The binder covers a patch of helices and loops on an ABM domain-containing protein from Alphaproteobacteria. One side of the patch is a loop bearing lysine and arginine, and the other is a helical surface that mixes acidic and nonpolar residues.

Target sequence: MAVVTTLDIAGLTAEDYSRILDRIGVEKRPAGGIYQHIAHATDDGYRIIEIWDDKAGLELFLQDTLFPAAQELQIQREMTIMTQTLHNIFVPRIGDLTALANDAPGGPVKRAKV

Starting antibody Fv: VH: QVQLQESGPGLVKPSETLSLTCTVSGFSIKYAWWHWVRQAPGKGLEWLGVINGPGVTEYNTPFTSRLTISVDTSKNQFSLKLSSVTAADTAVYYCARIREQSLDHWGQGTLVTVSS VL: EIVLTQSPDFQSVTPKEKVTITCRASQSVRSILHWYQQKPDQSPKLLIKHASILQSGIPSRFSGSGSGTDFTLTINSLEAEDAATYYCQQSHSFLSTFGQGTKLEIK

Structure prediction before any mutation:
């Protein structure tokens, strides 16, 4: 059963977030088990909300890809992970998500221009 | 440790279909992107295409009409089929894993000869 | 298509000397360029990812630099075992490409 995962990353900055994503290339080639990634700043870091096929896929992505990339970039932050079974998903404007992602200030289109 | 091994016939007749399988151990094929690359004798590396666990593919432009890449997550395998082969398709074929946008693990390669 | 042009195509080098191989991209690939070593009858091996990050287990005599369109692989104090063909690869575009290769021989 698919899961909703919330990752709270203490002390992560917008710059660190961008450097990790650019290193991994996950926006161009998403991990096989992920459906969506939403990121926003919090008072003391960043929150990432994702939907995965299962918890095992997320855990493998963290161990094989995310944690090694963060270590190479010297971005070592505390991460709290909460996982819940997906109860429902509703996306009335699924056809508009590409345009929304292109306009996101921390997204791949805006990052490629800097 | 992640290991990749190519398998398939080493000899293929002209105009027939070249078929290869890459078997992955030590990592679930479902969670990554996987590459096919080839190297004609005495030549450089030529990428062919990629696939992920859900079956999303991208092919190099010269091969879009002849190349099919597929995945079987239950066997932890992905495969290549190249139709209408000629002697120009004689090469060593490699499979590889994409991680951090580079090819960090490669199979040992398998020579496929296209000959009557 | 992003074309990668390596220089030189071939170089014969004395052991313990410094070797420099260049890779020029036809358009910017930022820092998303990787270097591979291929010894005779072997599969390629990743040496350096993202222009400058040395892979675990690769000797420290190997280093990489560059960004944008001009990249360099450096071998400081060449060893006999470094005789191989070296390839650059960009993956900035979804359709990745390889350079034509640089063959190093020891003489």
């Amino acid at each position: 059963m698919a899961v909703v995962t919330t990752l709270d990353i203490a002390g992560l900055t917008a710059e660190d977030y961008s450097r990790i994503l650019d290193r991994i290339g996950v926006e161009k080639r998403p991990a096989g088990g992920i459906y969506q990634h939403i990121a926003h700043a919090t008072d003391d870091g960043y929150r990432i909300i994702e939907i995965w096929d299962d918890k095992a896929g997320l855990e493998l992505f963290l161990q094989d890809t995310l944690f090694p990339a963060a270590q190479e970039l010297q971005i070592q932050r505390e991460m709290t992970i909460m996982t819940q079974t997906l109860h429902n998903i509703f996306v009335p404007r699924i056809g508009d998500l590409t345009a929304l992602a292109n306009d996101a200030p921390g997204g791949p289109v805006k990052r490629a221009k800097v | 440790q992640v290991q990749l091994q190519e398998s398939g016939p080493g000899l293929v007749k002209p105009s027939e279909t070249l078929s290869l399988t890459c078997t992955v151990s030590g990592f679930s094929i479902k969670y990554a992107w996987w590459h096919w690359v080839r190297q004609a004798p005495g030549k450089g590396l030529e990428w062919l295409g990629v696939i992920n666990g859900p079956g999303v593919t991208e092919y190099n432009t010269p091969f879009t009409s002849r190349l099919t890449i597929s995945v079987d997550t239950s066997k932890n395998q992905f495969s290549l089929k190249l139709s209408s082969v000629t002697a120009a398709d004689t090469a060593v074929y490699y499979c590889a894993r994409i991680r951090e946008q580079s090819l960090d693990h490669w199979g040992q390669g398998t020579l496929v000869t296209v000959s009557s | 298509e992003i074309v990668l042009t390596q220089s030189p195509d071939f170089q014969s080098v004395t052991p313990k000397e410094k070797v420099t191989i260049t890779c020029r991209a036809s358009q910017s690939v930022r820092s998303i360029l990787h270097w591979y070593q291929q010894k005779p009858d072997q599969s390629p091996k990743l040496l350096i990812k993202h222009a400058s990050i040395l892979q675990s287990g690769i000797p420290s005599r190997f280093s990489g630099s560059g960004s944008g369109t001009d990249f360099t692989l450096t071998i400081n104090s060449l060893e006999a075992e470094d005789a191989a063909t070296y390839y650059c690869q960009q993956s900035h575009s979804f359709l990745s490409t390889f350079g034509q290769g640089t063959k190093l021989e020891i003489k």

All structures and binding outcomes here are computational estimates, and none has been measured. Binder residues carry H: or L: for the heavy or light chain and are numbered sequentially along each chain, while target residues have no prefix. Each mutant is built on and compared with the incumbent, the best design so far.

What does L:Ser96Glu, in CDR-L3, do to the starting design? It is predicted to boost binding. The serine has no lasting contact with the target, whereas glutamate forms salt bridges with Lys28 and Arg29. A longer, negatively charged side chain appears to suit this basic loop, and the mutant becomes the incumbent.

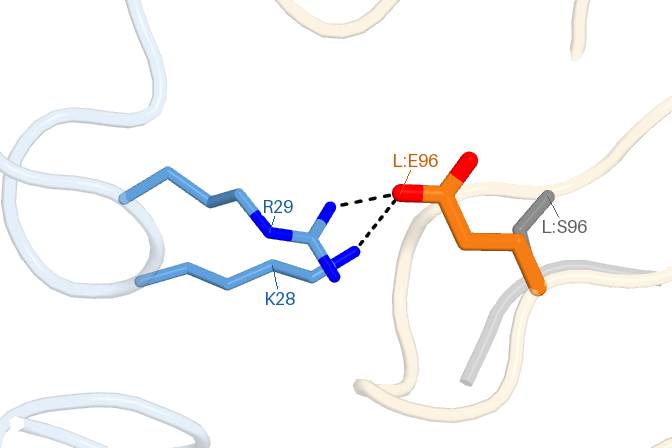
L:Ser96Glu beside Lys28 and Arg29, with the old side chain in gray (overlaid on the new pose), the new one in orange and target residues in blue. Each close-up shows one of several predicted models, with close polar atoms joined by dashes; only those that persist from model to model count as bonds in the text.

How does L:His92Gln, in the same CDR, compare? It ranks about level and is not kept. Histidine and glutamine each only graze Lys28, so there seems to be little for this swap to gain or lose.

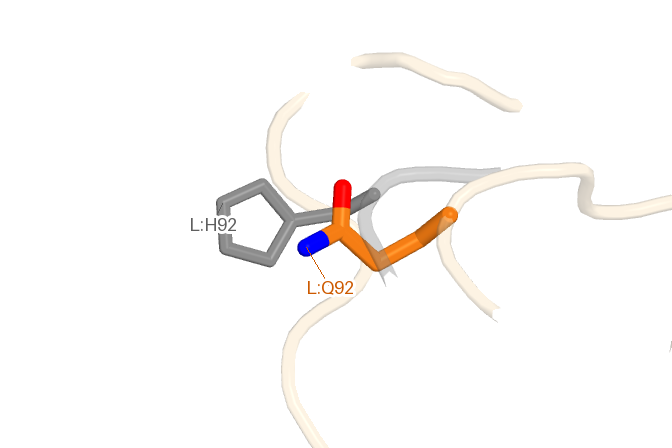
L:His92Gln, with no target residue near enough to be drawn.

What follows from H:Arg97Met + L:Ser91Phe, in CDR-H3 and CDR-L3? The modelled interaction gets weaker, and the incumbent stays. Uncharged methionine cannot keep the arginine's salt bridge to Asp64. Phenylalanine retains the backbone hydrogen bond to Lys28 and settles against Arg29, but L:Glu96 loses its bridges to both, perhaps because the ring crowds that site. Hydrogen bonds also shift elsewhere, and either swap could be responsible for the decline.

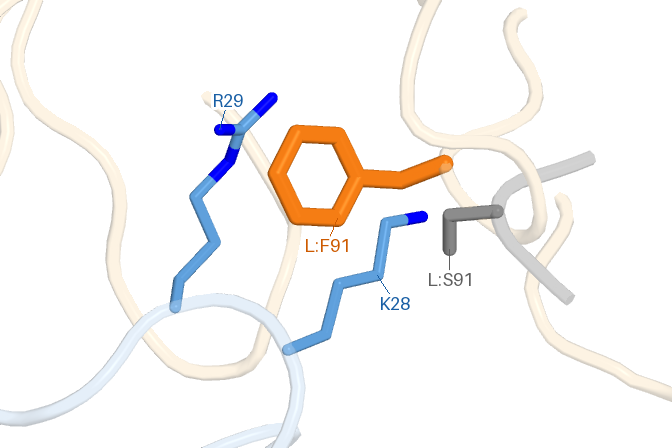
L:Ser91Phe with target Lys28 and Arg29.

Would H:Tyr31Glu + L:Phe94Leu, in CDR-H1 and CDR-L3, help or hurt? The pair is expected to hurt and is set aside. Tyrosine lies against Gly57 and Leu60, while glutamate keeps only Leu60. Leucine still meets Lys28 but lacks the phenylalanine's contact with Lys110 and its backbone hydrogen bond to Arg29. Broad aromatic rings plausibly cover these surfaces better, though the two losses cannot be weighed separately.

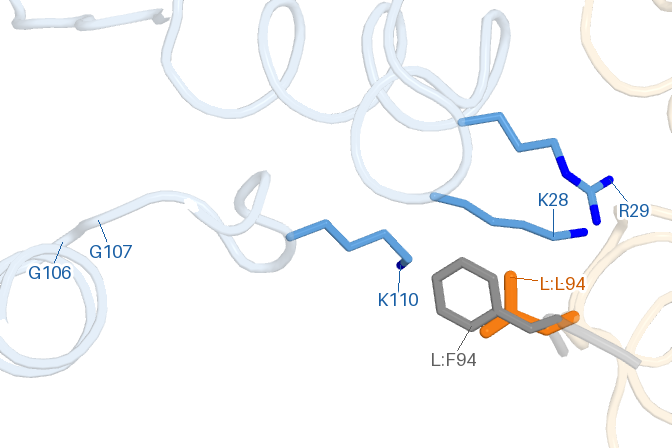
L:Phe94Leu near target Lys28, Arg29 and Lys110.

Where does the framework swap L:Lys49His rank? It comes out about even with the incumbent, which remains. Lysine's salt bridge to Glu72 gives way to a glancing contact from the shorter, mostly neutral histidine. Elsewhere, L:Phe94 gains contact with Arg111 and H:Glu100 loses its packing against Arg23. The bridge may contribute little, or these shifts may cancel.

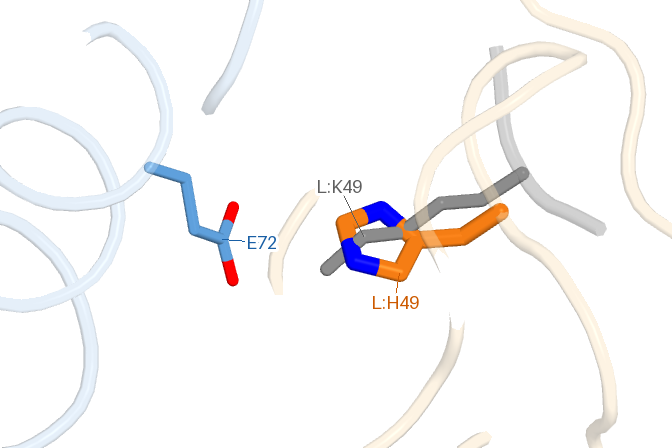
L:Lys49His with target Glu72.

What is the effect of L:Arg30Asn, in CDR-L1? Predicted binding is essentially unchanged, and the swap is not adopted. Arginine pairs with Asp22, while asparagine finds no regular partner. A salt bridge can be worth little when water solvates the separated charges nearly as well, which may be the case here.

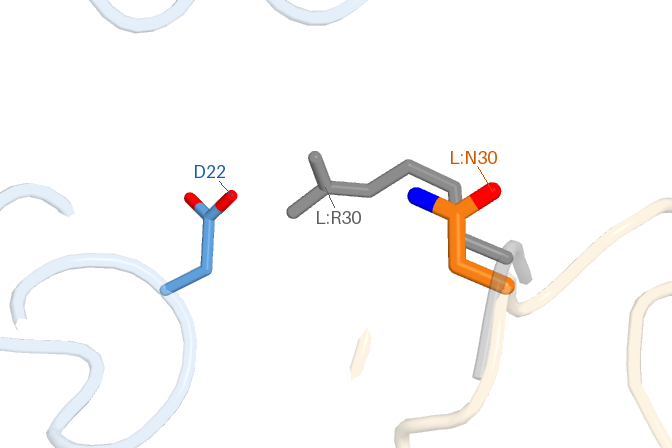
L:Arg30Asn with target Asp22.

How does H:Arg97Ser + L:Glu96Asp fare? This mutant is less likely to bind, by the model, and is dropped. Aspartate still bridges to Lys28 and Arg29, but serine gives up the salt bridge to Asp64, and H:Phe27 also loses touch with that residue. Suspicion falls on removing H:Arg97, as in the methionine mutant, although neither mutant isolates that position and the shorter acid may have its own cost.

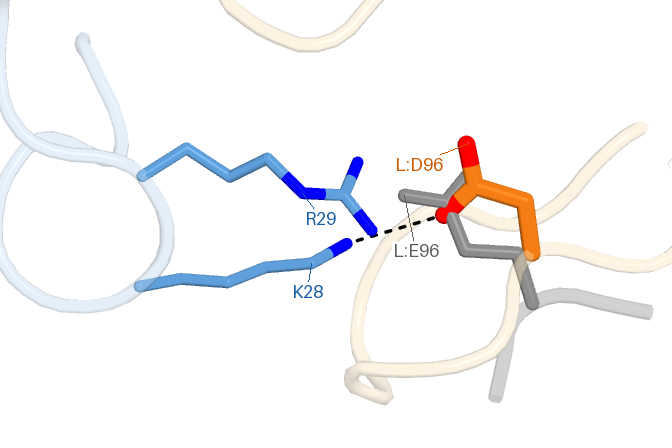
L:Glu96Asp with target Lys28 and Arg29.

What happens with H:Trp33Gln, in CDR-H1? It is predicted to diminish binding, so tryptophan stays. Both side chains rest against Arg29 and hydrogen-bond to the backbone of Pro30, and L:Glu96 even gains packing against Arg29. The contacts therefore do not explain the result. One possibility is that the broad, rigid indole supports the arginine better than a flexible amide can.

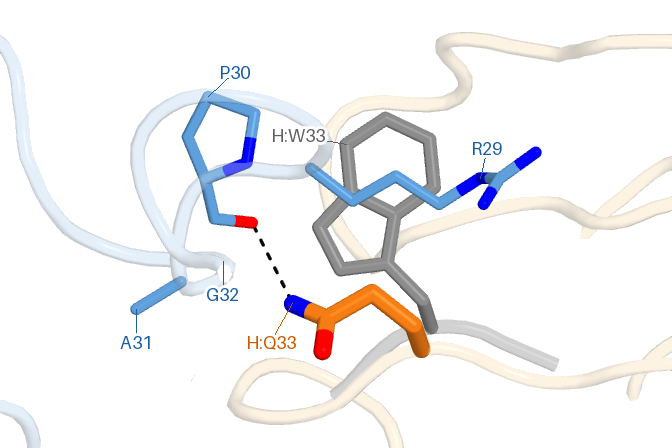
H:Trp33Gln beside the target loop from Arg29 to Gly32.

What comes of H:His35Glu + H:Arg99Glu, in CDR-H1 and CDR-H3? The modelled interaction holds roughly steady, and the incumbent is retained. Either residue at H:35 only brushes Arg29. At H:99, arginine's packing and hydrogen bond to the Asp64 backbone are exchanged for a hydrogen bond to Thr65. H:Val50 gains contact with Arg29, while H:Phe27 leaves Asp64 and the bridges from H:Arg97 to Asp64 and from L:Glu96 to Lys28 disappear. Losing these bridges evidently need not lower the rank, perhaps because the new contacts compensate.

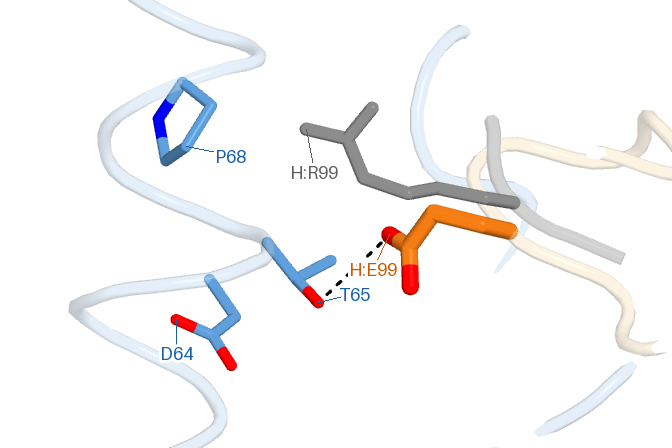
H:Arg99Glu with target Asp64, Thr65 and Pro68.

How does H:Arg99Asn + L:Ile53Tyr, in CDR-H3 and CDR-L2, compare? It ranks higher, and both swaps are carried forward. Asparagine gives up the arginine's packing against Asp64 but keeps the hydrogen bond to its backbone and adds one to Thr65. Tyrosine lies against Arg23 and Glu72, where isoleucine scarcely reaches Arg23. In addition, H:Glu100 trades packing for a salt bridge with Arg23, and the backbones of H:Tyr31 and Gly32 form a hydrogen bond. The compact polar group and the larger ring may both contribute.

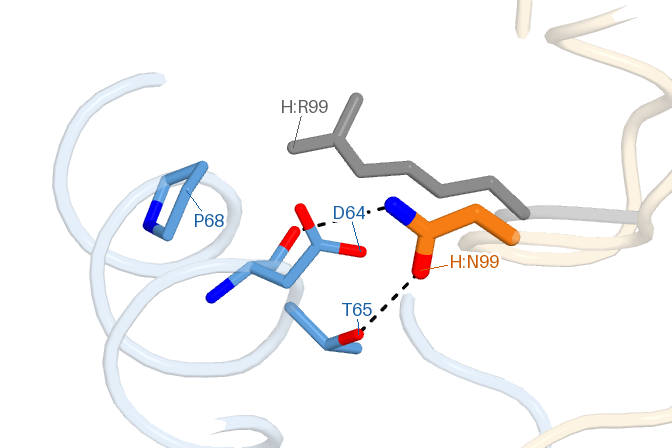
H:Arg99Asn with target Asp64, Thr65 and Pro68.

What does H:Tyr31Asn + L:Glu96Asp do to this incumbent? It is expected to hurt, and neither swap is kept. Tyrosine hydrogen-bonds to Asp54, makes the backbone bond with Gly32, and spreads across Asp54, Ala56, Gly57 and Leu60. Asparagine touches only Gly57, and H:Arg97 also loses its bridge to Asp64. Since aspartate preserves the bridges to Lys28 and Arg29, the missing ring is the likelier cause. Still, both mutants containing L:Asp96 rank lower, so it cannot be cleared.

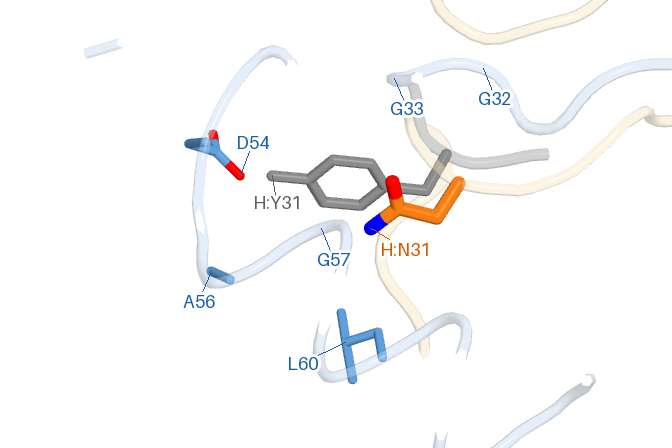
H:Tyr31Asn near target Gly32, Asp54, Ala56, Gly57 and Leu60.

Where does H:Glu100Ile + L:Tyr53Leu, in CDR-H3 and CDR-L2, land? It ranks about the same, leaving the incumbent in place. Glutamate bridges to Arg23 but sits near the like charge of Glu72. Isoleucine removes both attraction and repulsion, and nestles among Arg23, Thr65, Pro68 and Ala69. Leucine keeps the tyrosine's contact with Glu72 but not with Arg23. The gains and losses plausibly balance.

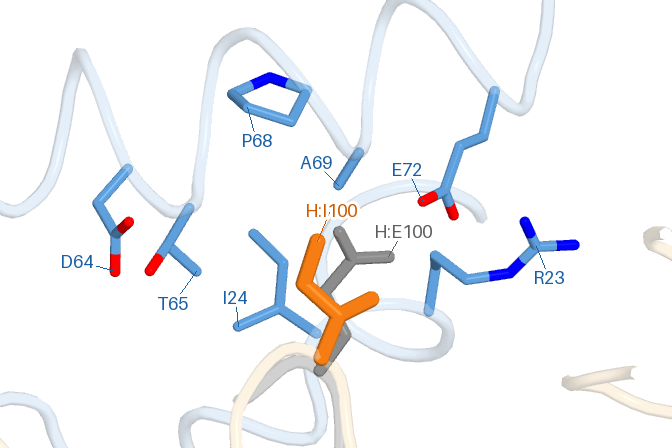
H:Glu100Ile among target Arg23, Thr65, Pro68, Ala69 and Glu72.

Would H:Ser28Pro + H:Ile98Glu, in CDR-H1 and CDR-H3, help or hurt? The modelled interaction gets stronger, and this mutant takes over as the incumbent. Proline meets Leu60, where serine has no consistent contact. Glutamate forms a salt bridge with Arg29, which isoleucine only skims. Nearby, H:Asn99 adds a hydrogen bond to Asp64, and H:Gln101 gains one to the Arg23 backbone along with packing against Ile24. Another acid at the basic loop and a nonpolar ring against leucine both make chemical sense, but their shares are unknown.

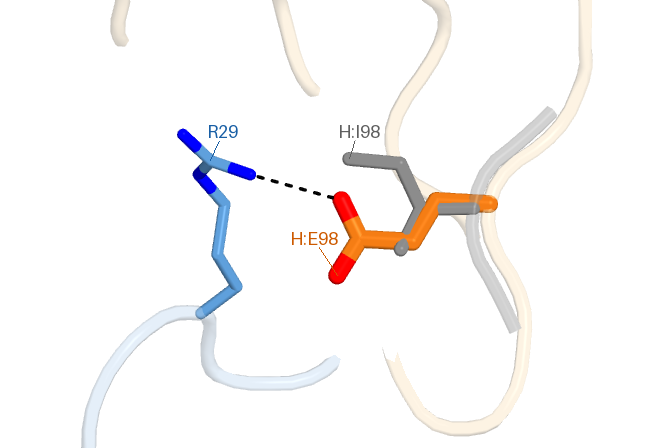
H:Ile98Glu with target Arg29.

What results from H:Pro54Asp + H:Glu100Arg, in CDR-H2 and CDR-H3? Predicted binding stays much the same, so the pair is not taken up. Neither residue at H:54 engages the target steadily. Arginine at H:100 replaces the bridge to Arg23 with one to Glu72 and hydrogen-bonds to the Asp64 backbone. Lying between opposite charges, this position seems able to find a partner with either sign.

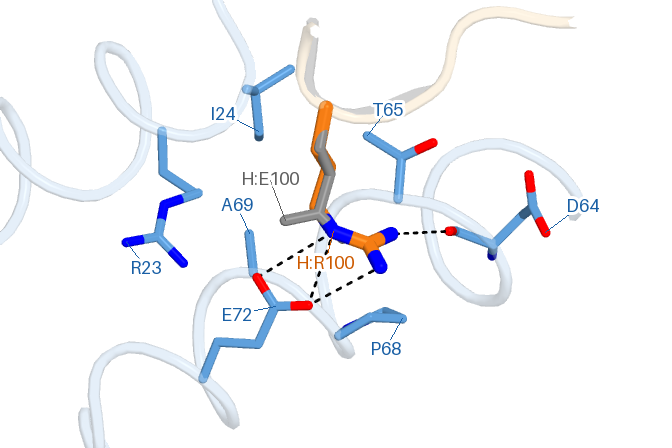
H:Glu100Arg among target Arg23, Asp64, Ala69 and Glu72.

How does H:Asn99Leu + L:Arg30Lys fare? It ranks lower and is discarded. Leucine's side chain cannot reproduce the asparagine's hydrogen bonds to Asp64 and Thr65, and H:Arg97 loses its bridge to Asp64 as well. Lysine fails to maintain the pairing with Asp22. Because L:Arg30Asn loses that same pairing without apparent cost, the swap at H:99 is the more probable cause.

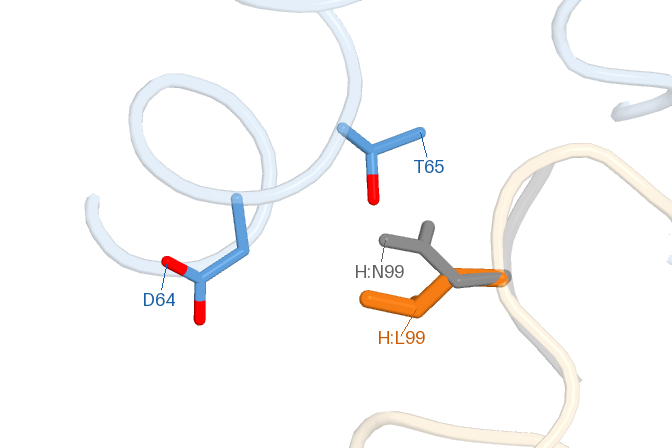
H:Asn99Leu with target Asp64 and Thr65.

The best design overall carries H:Ser28Pro + H:Ile98Glu + H:Arg99Asn + L:Ile53Tyr + L:Ser96Glu. It ranks far higher than the start, and its interface is predicted with confidence.

Its sequence: VH: QVQLQESGPGLVKPSETLSLTCTVSGFPIKYAWWHWVRQAPGKGLEWLGVINGPGVTEYNTPFTSRLTISVDTSKNQFSLKLSSVTAADTAVYYCARENEQSLDHWGQGTLVTVSS VL: EIVLTQSPDFQSVTPKEKVTITCRASQSVRSILHWYQQKPDQSPKLLIKHASYLQSGIPSRFSGSGSGTDFTLTINSLEAEDAATYYCQQSHSFLETFGQGTKLEIK

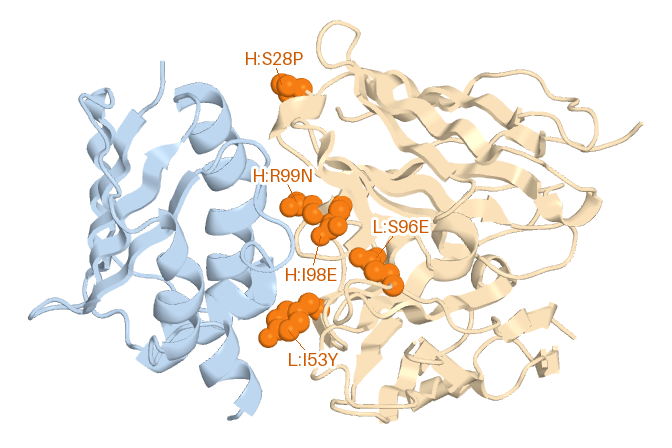
The whole complex, with the target in pale blue, the binder in pale orange and the side chains that differ from the start as orange spheres.

Against this target, the predictions favor acidic side chains facing Lys28 and Arg29. Glutamate at L:96 has the clearest support, since it is predicted to help on its own, and glutamate at H:98 belongs to a favorable pair. They also favor aromatic rings: tryptophan at H:33 against Arg29 and, on the evidence of paired swaps, tyrosine at H:31 over the stretch from Asp54 to Leu60 and phenylalanine at L:94 against Lys28. At Asp64 and Thr65, the preferred arrangement is arginine at H:97 with a compact hydrogen-bonding residue such as asparagine at H:99. Proline at H:28 and tyrosine at L:53 add packing, though neither is tested alone.

The model tolerates the swaps L:Arg30Asn, L:Lys49His and L:His92Gln and, within pairs, those at H:35, H:54 and H:100. It argues against replacing the rings at H:31, H:33 and L:94 with smaller groups, removing the charged or hydrogen-bonding partners of Asp64, and adding bulk at L:91 that may separate L:Glu96 from the basic loop.